The target was an ASCH domain-containing protein from Piscirickettsiaceae, possibly a single domain of it: MKALIIKQPWVDLILSGKKTWEMRSRPTNIRGRIGIIEQGTGLIVGEVKVSYSMPFEANELSSSFYYRNHRIKDIDVLKKYRHAWVFEDAKRYEKPIPYKHPQGAVVWVNIGEPACDSARIKGQQP

The starting binder was a nanobody (VHH): QVQLVESGGGSVQPGESLRLSCQASGRISSLLFVAWYRQAPGKQRELVARIFNDGNTFYGDSAWGRFTISRDNTRNTVYLQMTSLNVEDTAVYYCNGFLVSRREGEPNPEYWGRGTQVTVSS

Backbone model:
Amino acid sequence: MKALIIKQPWVDLILSGKKTWEMRSRPTNIRGRIGIIEQGTGLIVGEVKVSYSMPFEANELSSSFYYRNHRIKDIDVLKKYRHAWVFEDAKRYEKPIPYKHPQGAVVWVNIGEPACDSARIKGQQP
Amino acid sequence: QVQLVESGGGSVQPGESLRLSCQASGRISSLLFVAWYRQAPGKQRELVARIFNDGNTFYGDSAWGRFTISRDNTRNTVYLQMTSLNVEDTAVYYCNGFLVSRREGEPNPEYWGRGTQVTVSS
């Protein structure tokens, strides 16, 4: 499984479903479920489904209509990061999963298969 | 596979109007958006207008207030109505279509027409 390193407060917005567009400088061809690593914690704190990515112009992104998806107010960020990676079905783990951080990893981490079924669904079992 | 074919370009005088058409070989409603770009000699390609499959539109600074993008799903065509043309509007105009791929490792398909020349000269 791949996991994406993200800073707060964006982690909480993504995992609550309030931020469905992760803005990046390039498109992604990753599809399906990825882990969310909270930067600085050594932990995978949840997962999302990557559905697709799409390009935008910066002044297009500054509209209040698209703010609901990307949650970014800083226009200088929107001038640089104009590809939306569209996330669906965000799940926060009840018990975050430790991972071994590879030296030099800054964006993506390749992880062995976590015990994500028991971490993801533990609070939903009868 | 989608093919996009532009038409309606030509030579006009300043102040005149043109209507560009972009006809798709596949269902145009299956594209997430259709856009018009333009490129003048020696300039970077710039976004003129975009229409999403939900009808939402965006206009670049060069087009705002003068150009209108619209879609006719029954004719499988997107239009760019251009009014109050001036010499700075001289460019090749390209239709661009964007299809979502949900398959792992596959880039989203983008389709480009060959372009249609618009020339505004006095």
């Amino acid at each position: 499984m791949k996991a994406l390193i993200i800073k707060q407060p964006w982690v909480d917005l993504i995992l609550s479903g309030k931020k469905t567009w992760e803005m990046r400088s390039r498109p992604t061809n990753i599809r399906g479920r990825i882990g969310i690593i909270e930067q600085g914690t050594g932990l995978i704190v949840g997962e999302v489904k990557v559905s697709y990515s799409m390009p935008f112009e910066a002044n297009e992104l500054s509209s209040s209509f698209y703010y609901r998806n990307h949650r970014i107010k800083d226009i200088d960020v929107l001038k640089k990061y104009r590809h939306a990676w569209v996330f669906e079905d965000a799940k926060r783990y009840e018990k975050p999963i430790p991972y071994k951080h590879p030296q030099g990893a800054v964006v993506w981490v390749n992880i062995g298969e976590p015990a994500c079924d028991s971490a993801r669904i533990k609070g939903q079992q009868p | 596979q989608v093919q996009l074919v532009e038409s309606g370009g030509g030579s006009v005088q300043p102040g005149e109007s043109l209507r560009l058409s972009c006809q798709a070989s596949g269902r145009i409603s299956s594209l997430l958006f259709v856009a018009w770009y333009r490129q003048a000699p020696g300039k970077q390609r710039e976004l003129v207008a975009r229409i999403f499959n939900d009808g939402n539109t965006f206009y670049g600074d060069s087009a705002w207030g003068r150009f209108t993008i619209s879609r006719d799903n029954t004719r499988n065509t997107v239009y760019l109505q251009m009014t109050s043309l001036n010499v700075e509007d001289t460019a090749v105009y390209y239709c661009n279509g964007f299809l979502v791929s949900r398959r792992e490792g596959e880039p989203n398909p983008e389709y480009w027409g060959r372009g249609t020349q618009v020339t505004v000269s006095s």

Residues are numbered sequentially along each chain, without an antibody numbering scheme. The site centred on the target strand from S51 to P55 and continued through F56 and E57 to the helical E60. The nanobody's CDR1 and CDR2 lay along this stretch, while CDR3 spanned the strand, the target's N29 to R31 loop and its E88. All structures and outcomes described here were computed rather than measured. Each variant was made by substitution in the best binder so far, called the template, and compared with it.

The F33L/R50W variant was predicted to bind far less strongly than the starting design. In the binder, F33 of CDR1 had rested on target P55, and R50 of CDR2 had formed a salt bridge with target E60. Leucine lacks a flat ring to lay against proline, and tryptophan has no charge to offer glutamate. No reliable pose emerged, and either change could have been responsible.

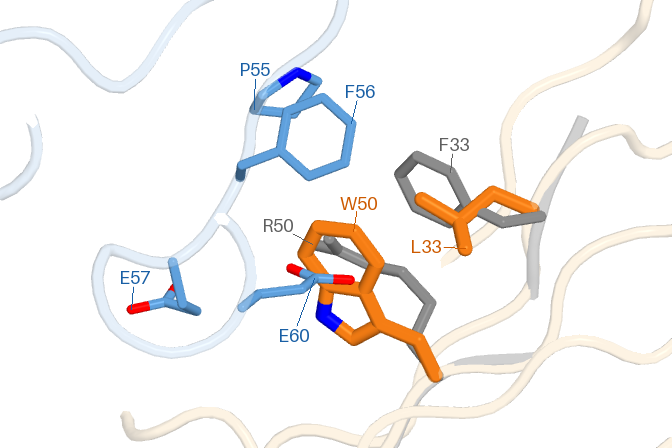
F33L and R50W are laid onto the earlier pose, with old side chains gray, new ones orange, and target P55, F56, E57 and E60 blue. In every panel, a dashed line is a polar contact in that particular model; the discussion ignores those that don't recur across predictions.

Predicted affinity after G105E stood far below that of the template. This CDR3 glycine had made a backbone-to-backbone hydrogen bond with target N29, and the variant could not be placed with confidence. Glycine permits tight approaches and backbone angles that other residues resist, so the loop may have depended on that freedom.

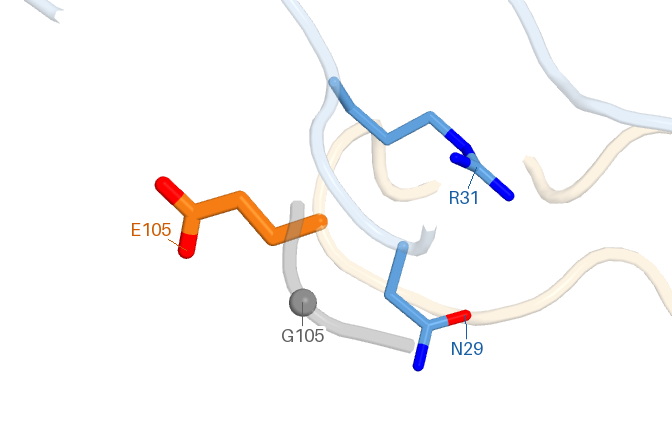
G105E is shown near target N29 and R31.

R102T appeared detrimental to predicted binding. The CDR3 arginine had lain against target Y52 while forming a salt bridge with target E88. Threonine, short and neutral, kept no lasting contact, suggesting that reach and positive charge served this position well.

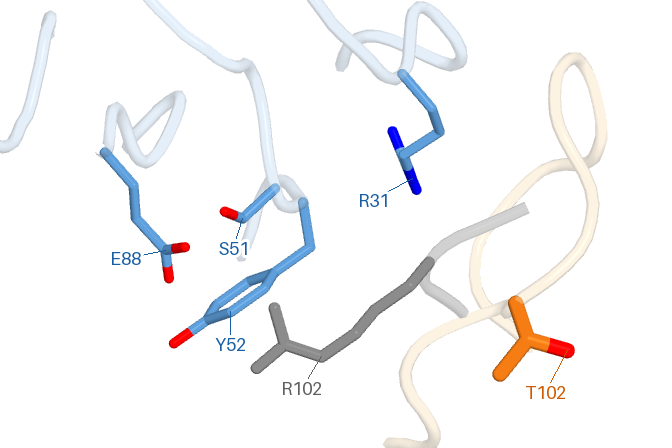
R102T is shown with target R31, S51, Y52 and E88.

In the presence of F58K and G105Y, modelled binding was greatly diminished. F58 of CDR2 had covered target E57, N59 and E60. Although lysine might seem suited to these acidic neighbours, the variant had no dependable pose. Because the glycine bonded to target N29 was also replaced, the lysine could not be judged separately.

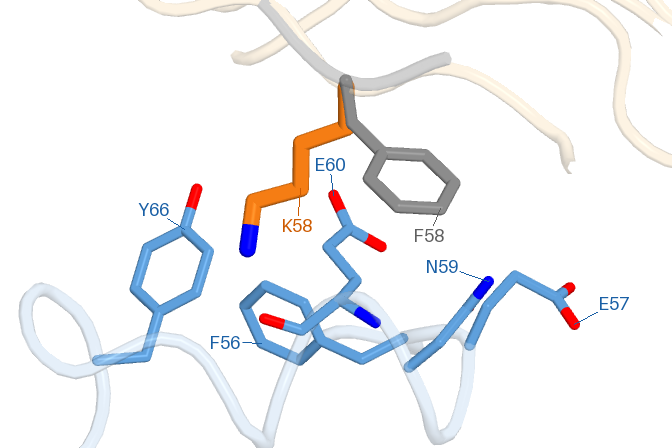
F58K is laid onto the earlier pose beside target F56, E57, N59, E60 and Y66.

E104D was expected to strengthen the complex, and this variant became the template. The CDR3 glutamate had touched target I30 and hydrogen-bonded to the backbone of target R31. Aspartate kept that bond and packed against R31 itself. Being one methylene shorter, it may have held the same charge in place with less flexibility.

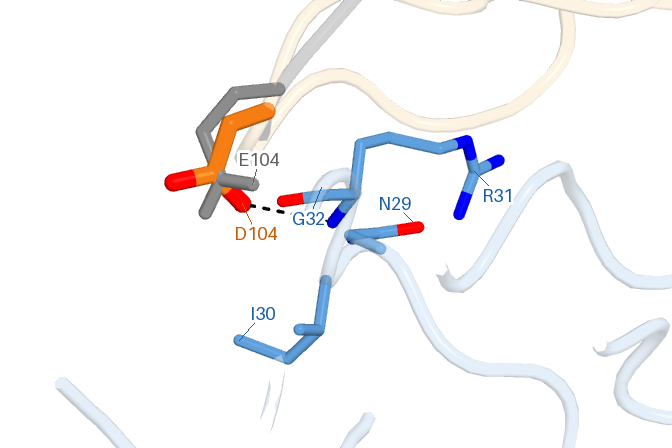
E104D is shown beside target N29, I30, R31 and G32.

The L32V variant was predicted to bind less strongly. In the template, this CDR1 leucine leaned on target Y52 and M54, whereas valine only grazed them. New packing of binder R50 on target E60 and binder F52 on target Y66 evidently did not compensate. The hydrophobic patch seemed to need the longer side chain.

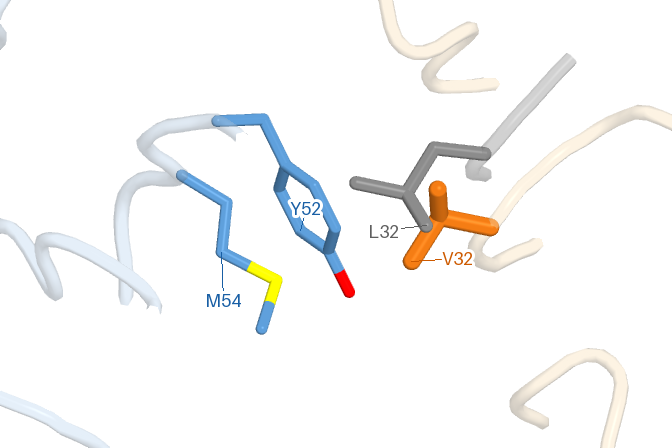
L32V is shown facing target Y52 and M54.

With L99R and E110T together, predicted affinity rose above that of the template, and both were carried forward. Neither CDR3 position made a persistent contact with the target before or after, so the contacts did not explain the gain. The pair made the binder more positive, which might suit a site bearing several glutamates, but an effect on loop shape was also possible.

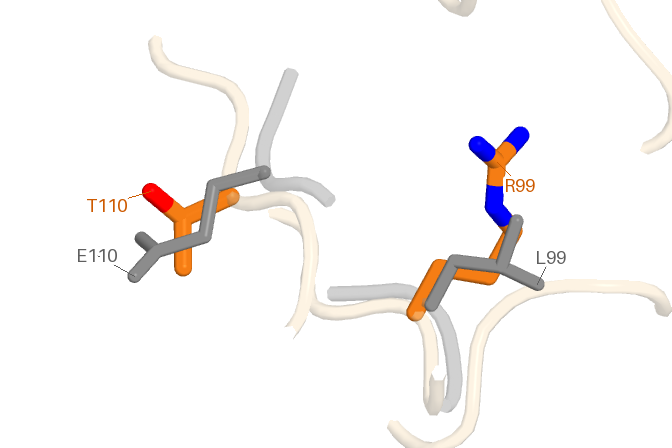
L99R and E110T are shown, with no target residue near enough to draw.

F98G appeared highly detrimental in the prediction. The CDR3 phenylalanine had packed against target M54 and P55, in the middle of the site. Glycine made no stable contact, and the binder adopted a different pose. The ring had probably helped to seat the nanobody on this nonpolar surface.

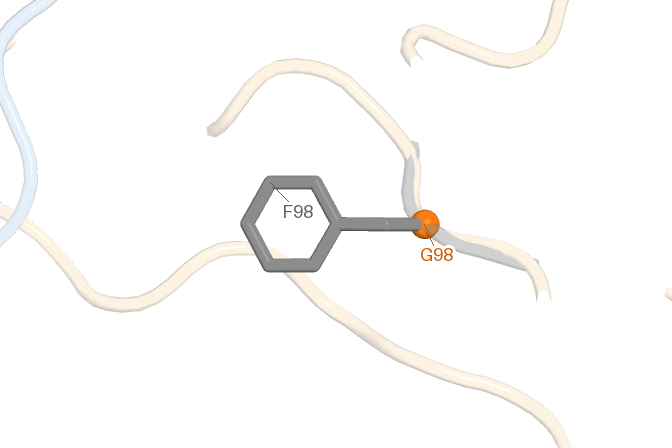
F98G is shown with the old binder laid onto the new pose and no target residue within drawing range.

With N56D, computed binding was much diminished. The CDR2 asparagine had rested against target F65, and aspartate lost this contact. Binder F52 also came away from target F56, and binder R102 from target Y52. Since the two side chains are nearly the same size, the likely cause was a negative charge beside an aromatic ring, on a face that was already acidic.

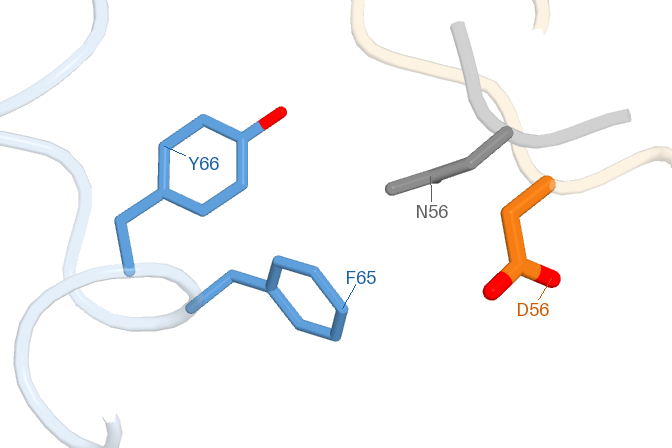
N56D is shown next to target F65 and Y66.

The CDR3 pair V100G and R103I was expected to weaken the complex severely. Valine had packed on target Y52 and arginine had only brushed target N29 and R31; neither replacement held a contact. The pose shifted, bringing binder R50 against target F56 and Y66 but separating binder L32, F33 and L47 from target M54, P55 and E57, respectively. This variant alone could not apportion the loss.

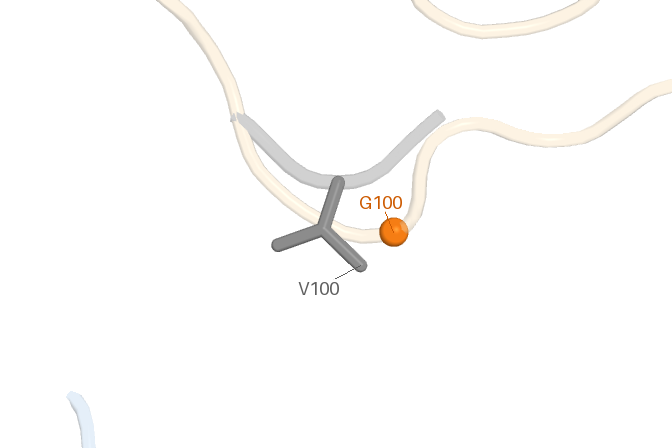
V100G is shown with the old binder laid onto the new pose, where no target residue is close enough to draw.

The F98Y variant was computed to bind less strongly than the template. Tyrosine still met target P55 but lost target M54, and the pose changed. The predicted penalty was smaller than with glycine, suggesting that the ring was useful but that an added hydroxyl fitted poorly on this nonpolar patch.

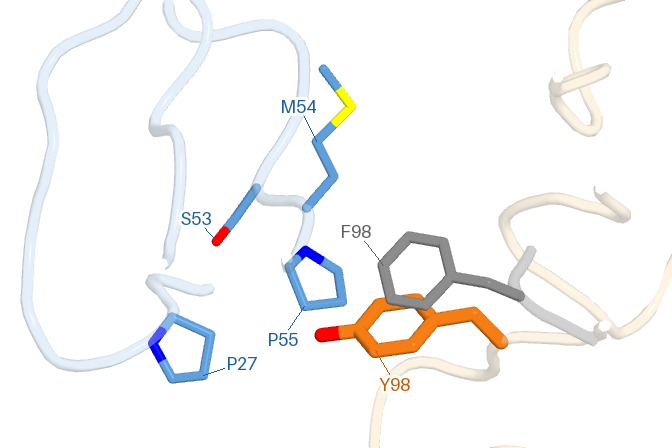
F98Y is shown among target P27, S53, M54 and P55.

Predicted affinity after F58S stood about level with that of the template, which was retained. Phenylalanine had packed on target N59 and E60, while serine both touched and hydrogen-bonded to target E60 and Y66. Elsewhere, binder Y37 gained target E57 and binder F52 gained target M54, but binder F33 left target P55. Polar contacts and repacking apparently made up for the missing ring.

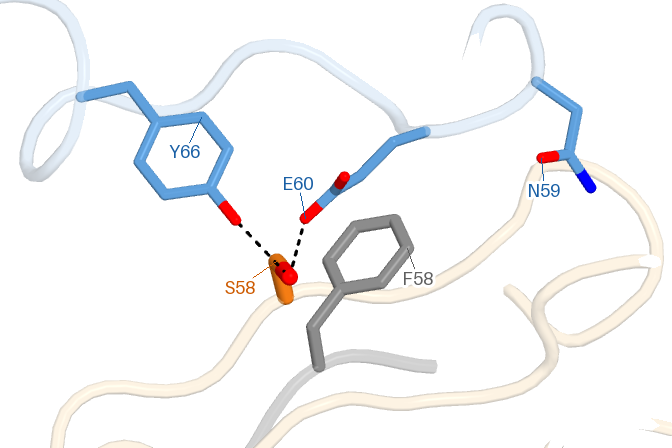
F58S is shown with target N59, E60 and Y66.

R103I on its own appeared inconsequential for predicted binding and was not kept. Like arginine, isoleucine merely skimmed target N29 and R31. This implicated V100G in the earlier V100G/R103I loss, perhaps through the missing contact with target Y52 or a loosened loop.

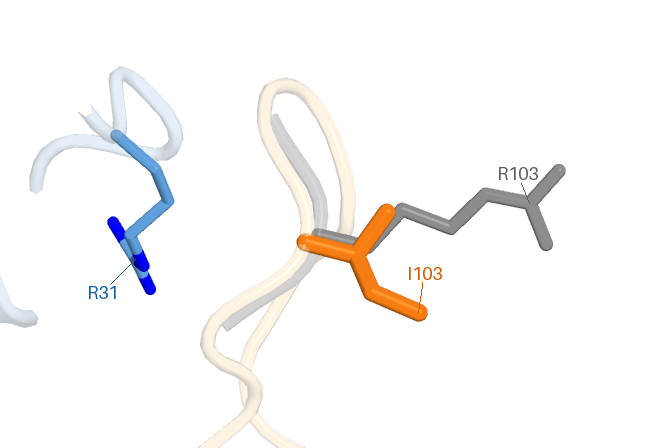
R103I is shown near target R31.

In the presence of F58H and G105R, modelled binding fell sharply. Histidine lay on target F65 and Y66 instead of N59 and E60, and arginine still made a backbone hydrogen bond to target N29. The pose shifted, however: the framework residue Y37 engaged target E57 and E60, while binder L32, F33 and L47 lost their partners. The two effects could not be separated, although every variant that replaced G105 had fared much worse.

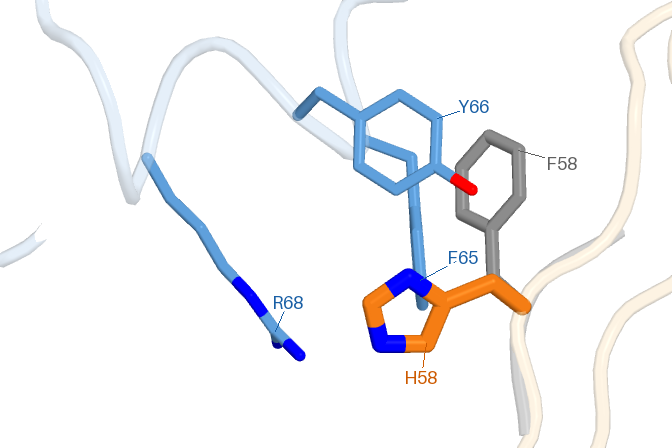
F58H is shown near target F65, Y66 and R68, with the old binder laid onto the new pose.

R103T was expected to leave the strength of the complex essentially unchanged, and the template stayed. Threonine made the same glancing contact with target N29 and R31 as arginine had. With charged, hydrophobic and small polar residues all performing alike, this side chain seemed to contribute little.

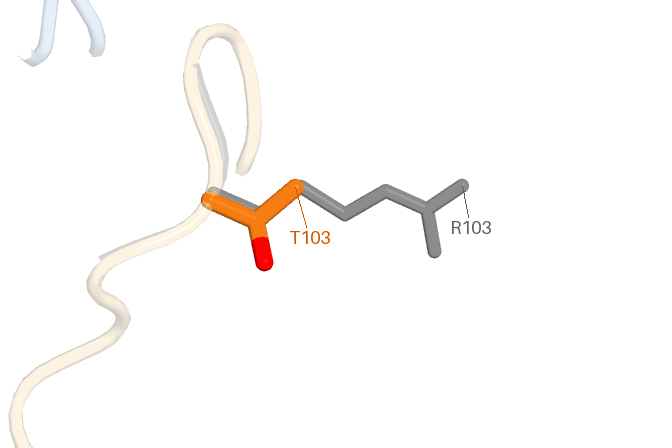
R103T is shown, with no target residue close enough to appear.

The V100A/N108S variant, altered twice in CDR3, was predicted to bind more strongly and became the template. Alanine preserved valine's packing on target Y52. Serine kept asparagine's hydrogen bond to target R31 but gave up the one to the backbone of target S53. Binder F98 now reached S53, binder Y37 packed on target E57, and binder F58 exchanged target N59 for Y66, while binder P107 left target N29. The smaller side chains may have let the surfaces settle together, though neither substitution was tested alone.

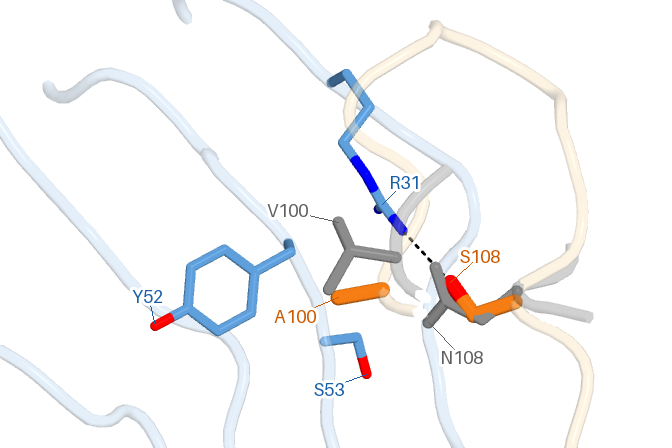
V100A and N108S are shown with target R31, Y52 and S53.

This last variant was the best overall, with a confidently modelled interface and predicted binding far better than at the start. It carried L99R, V100A, E104D, N108S and E110T: QVQLVESGGGSVQPGESLRLSCQASGRISSLLFVAWYRQAPGKQRELVARIFNDGNTFYGDSAWGRFTISRDNTRNTVYLQMTSLNVEDTAVYYCNGFRASRRDGEPSPTYWGRGTQVTVSS

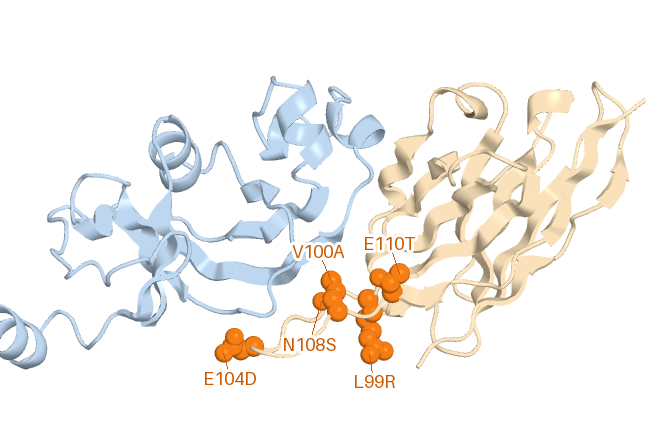
The final complex is shown with the target pale blue, the binder pale orange and the side chains that differ from the start as orange spheres.

For this target, the predictions favored nonpolar cover over the Y52 to P55 strand: leucine at binder position 32, phenylalanine at 98, and a small side chain such as alanine at 100. Flanking this, they favored R102 reaching target E88, neutral N56 against target F65, and aspartate at 104 with glycine at 105 along the target's N29 to R31 loop. Binder S108 sufficed to hydrogen-bond to target R31. Binder F33 on target P55 and binder R50 paired with target E60 also seemed worth keeping, although they were only changed together.

Binder position 103 was permissive, and position 58 accepted serine as readily as phenylalanine. The predictions argued against shortening binder L32 or R102, stripping position 98 or 100 down to glycine, adding a hydroxyl at 98, placing a negative charge at 56, or putting a large side chain at 105.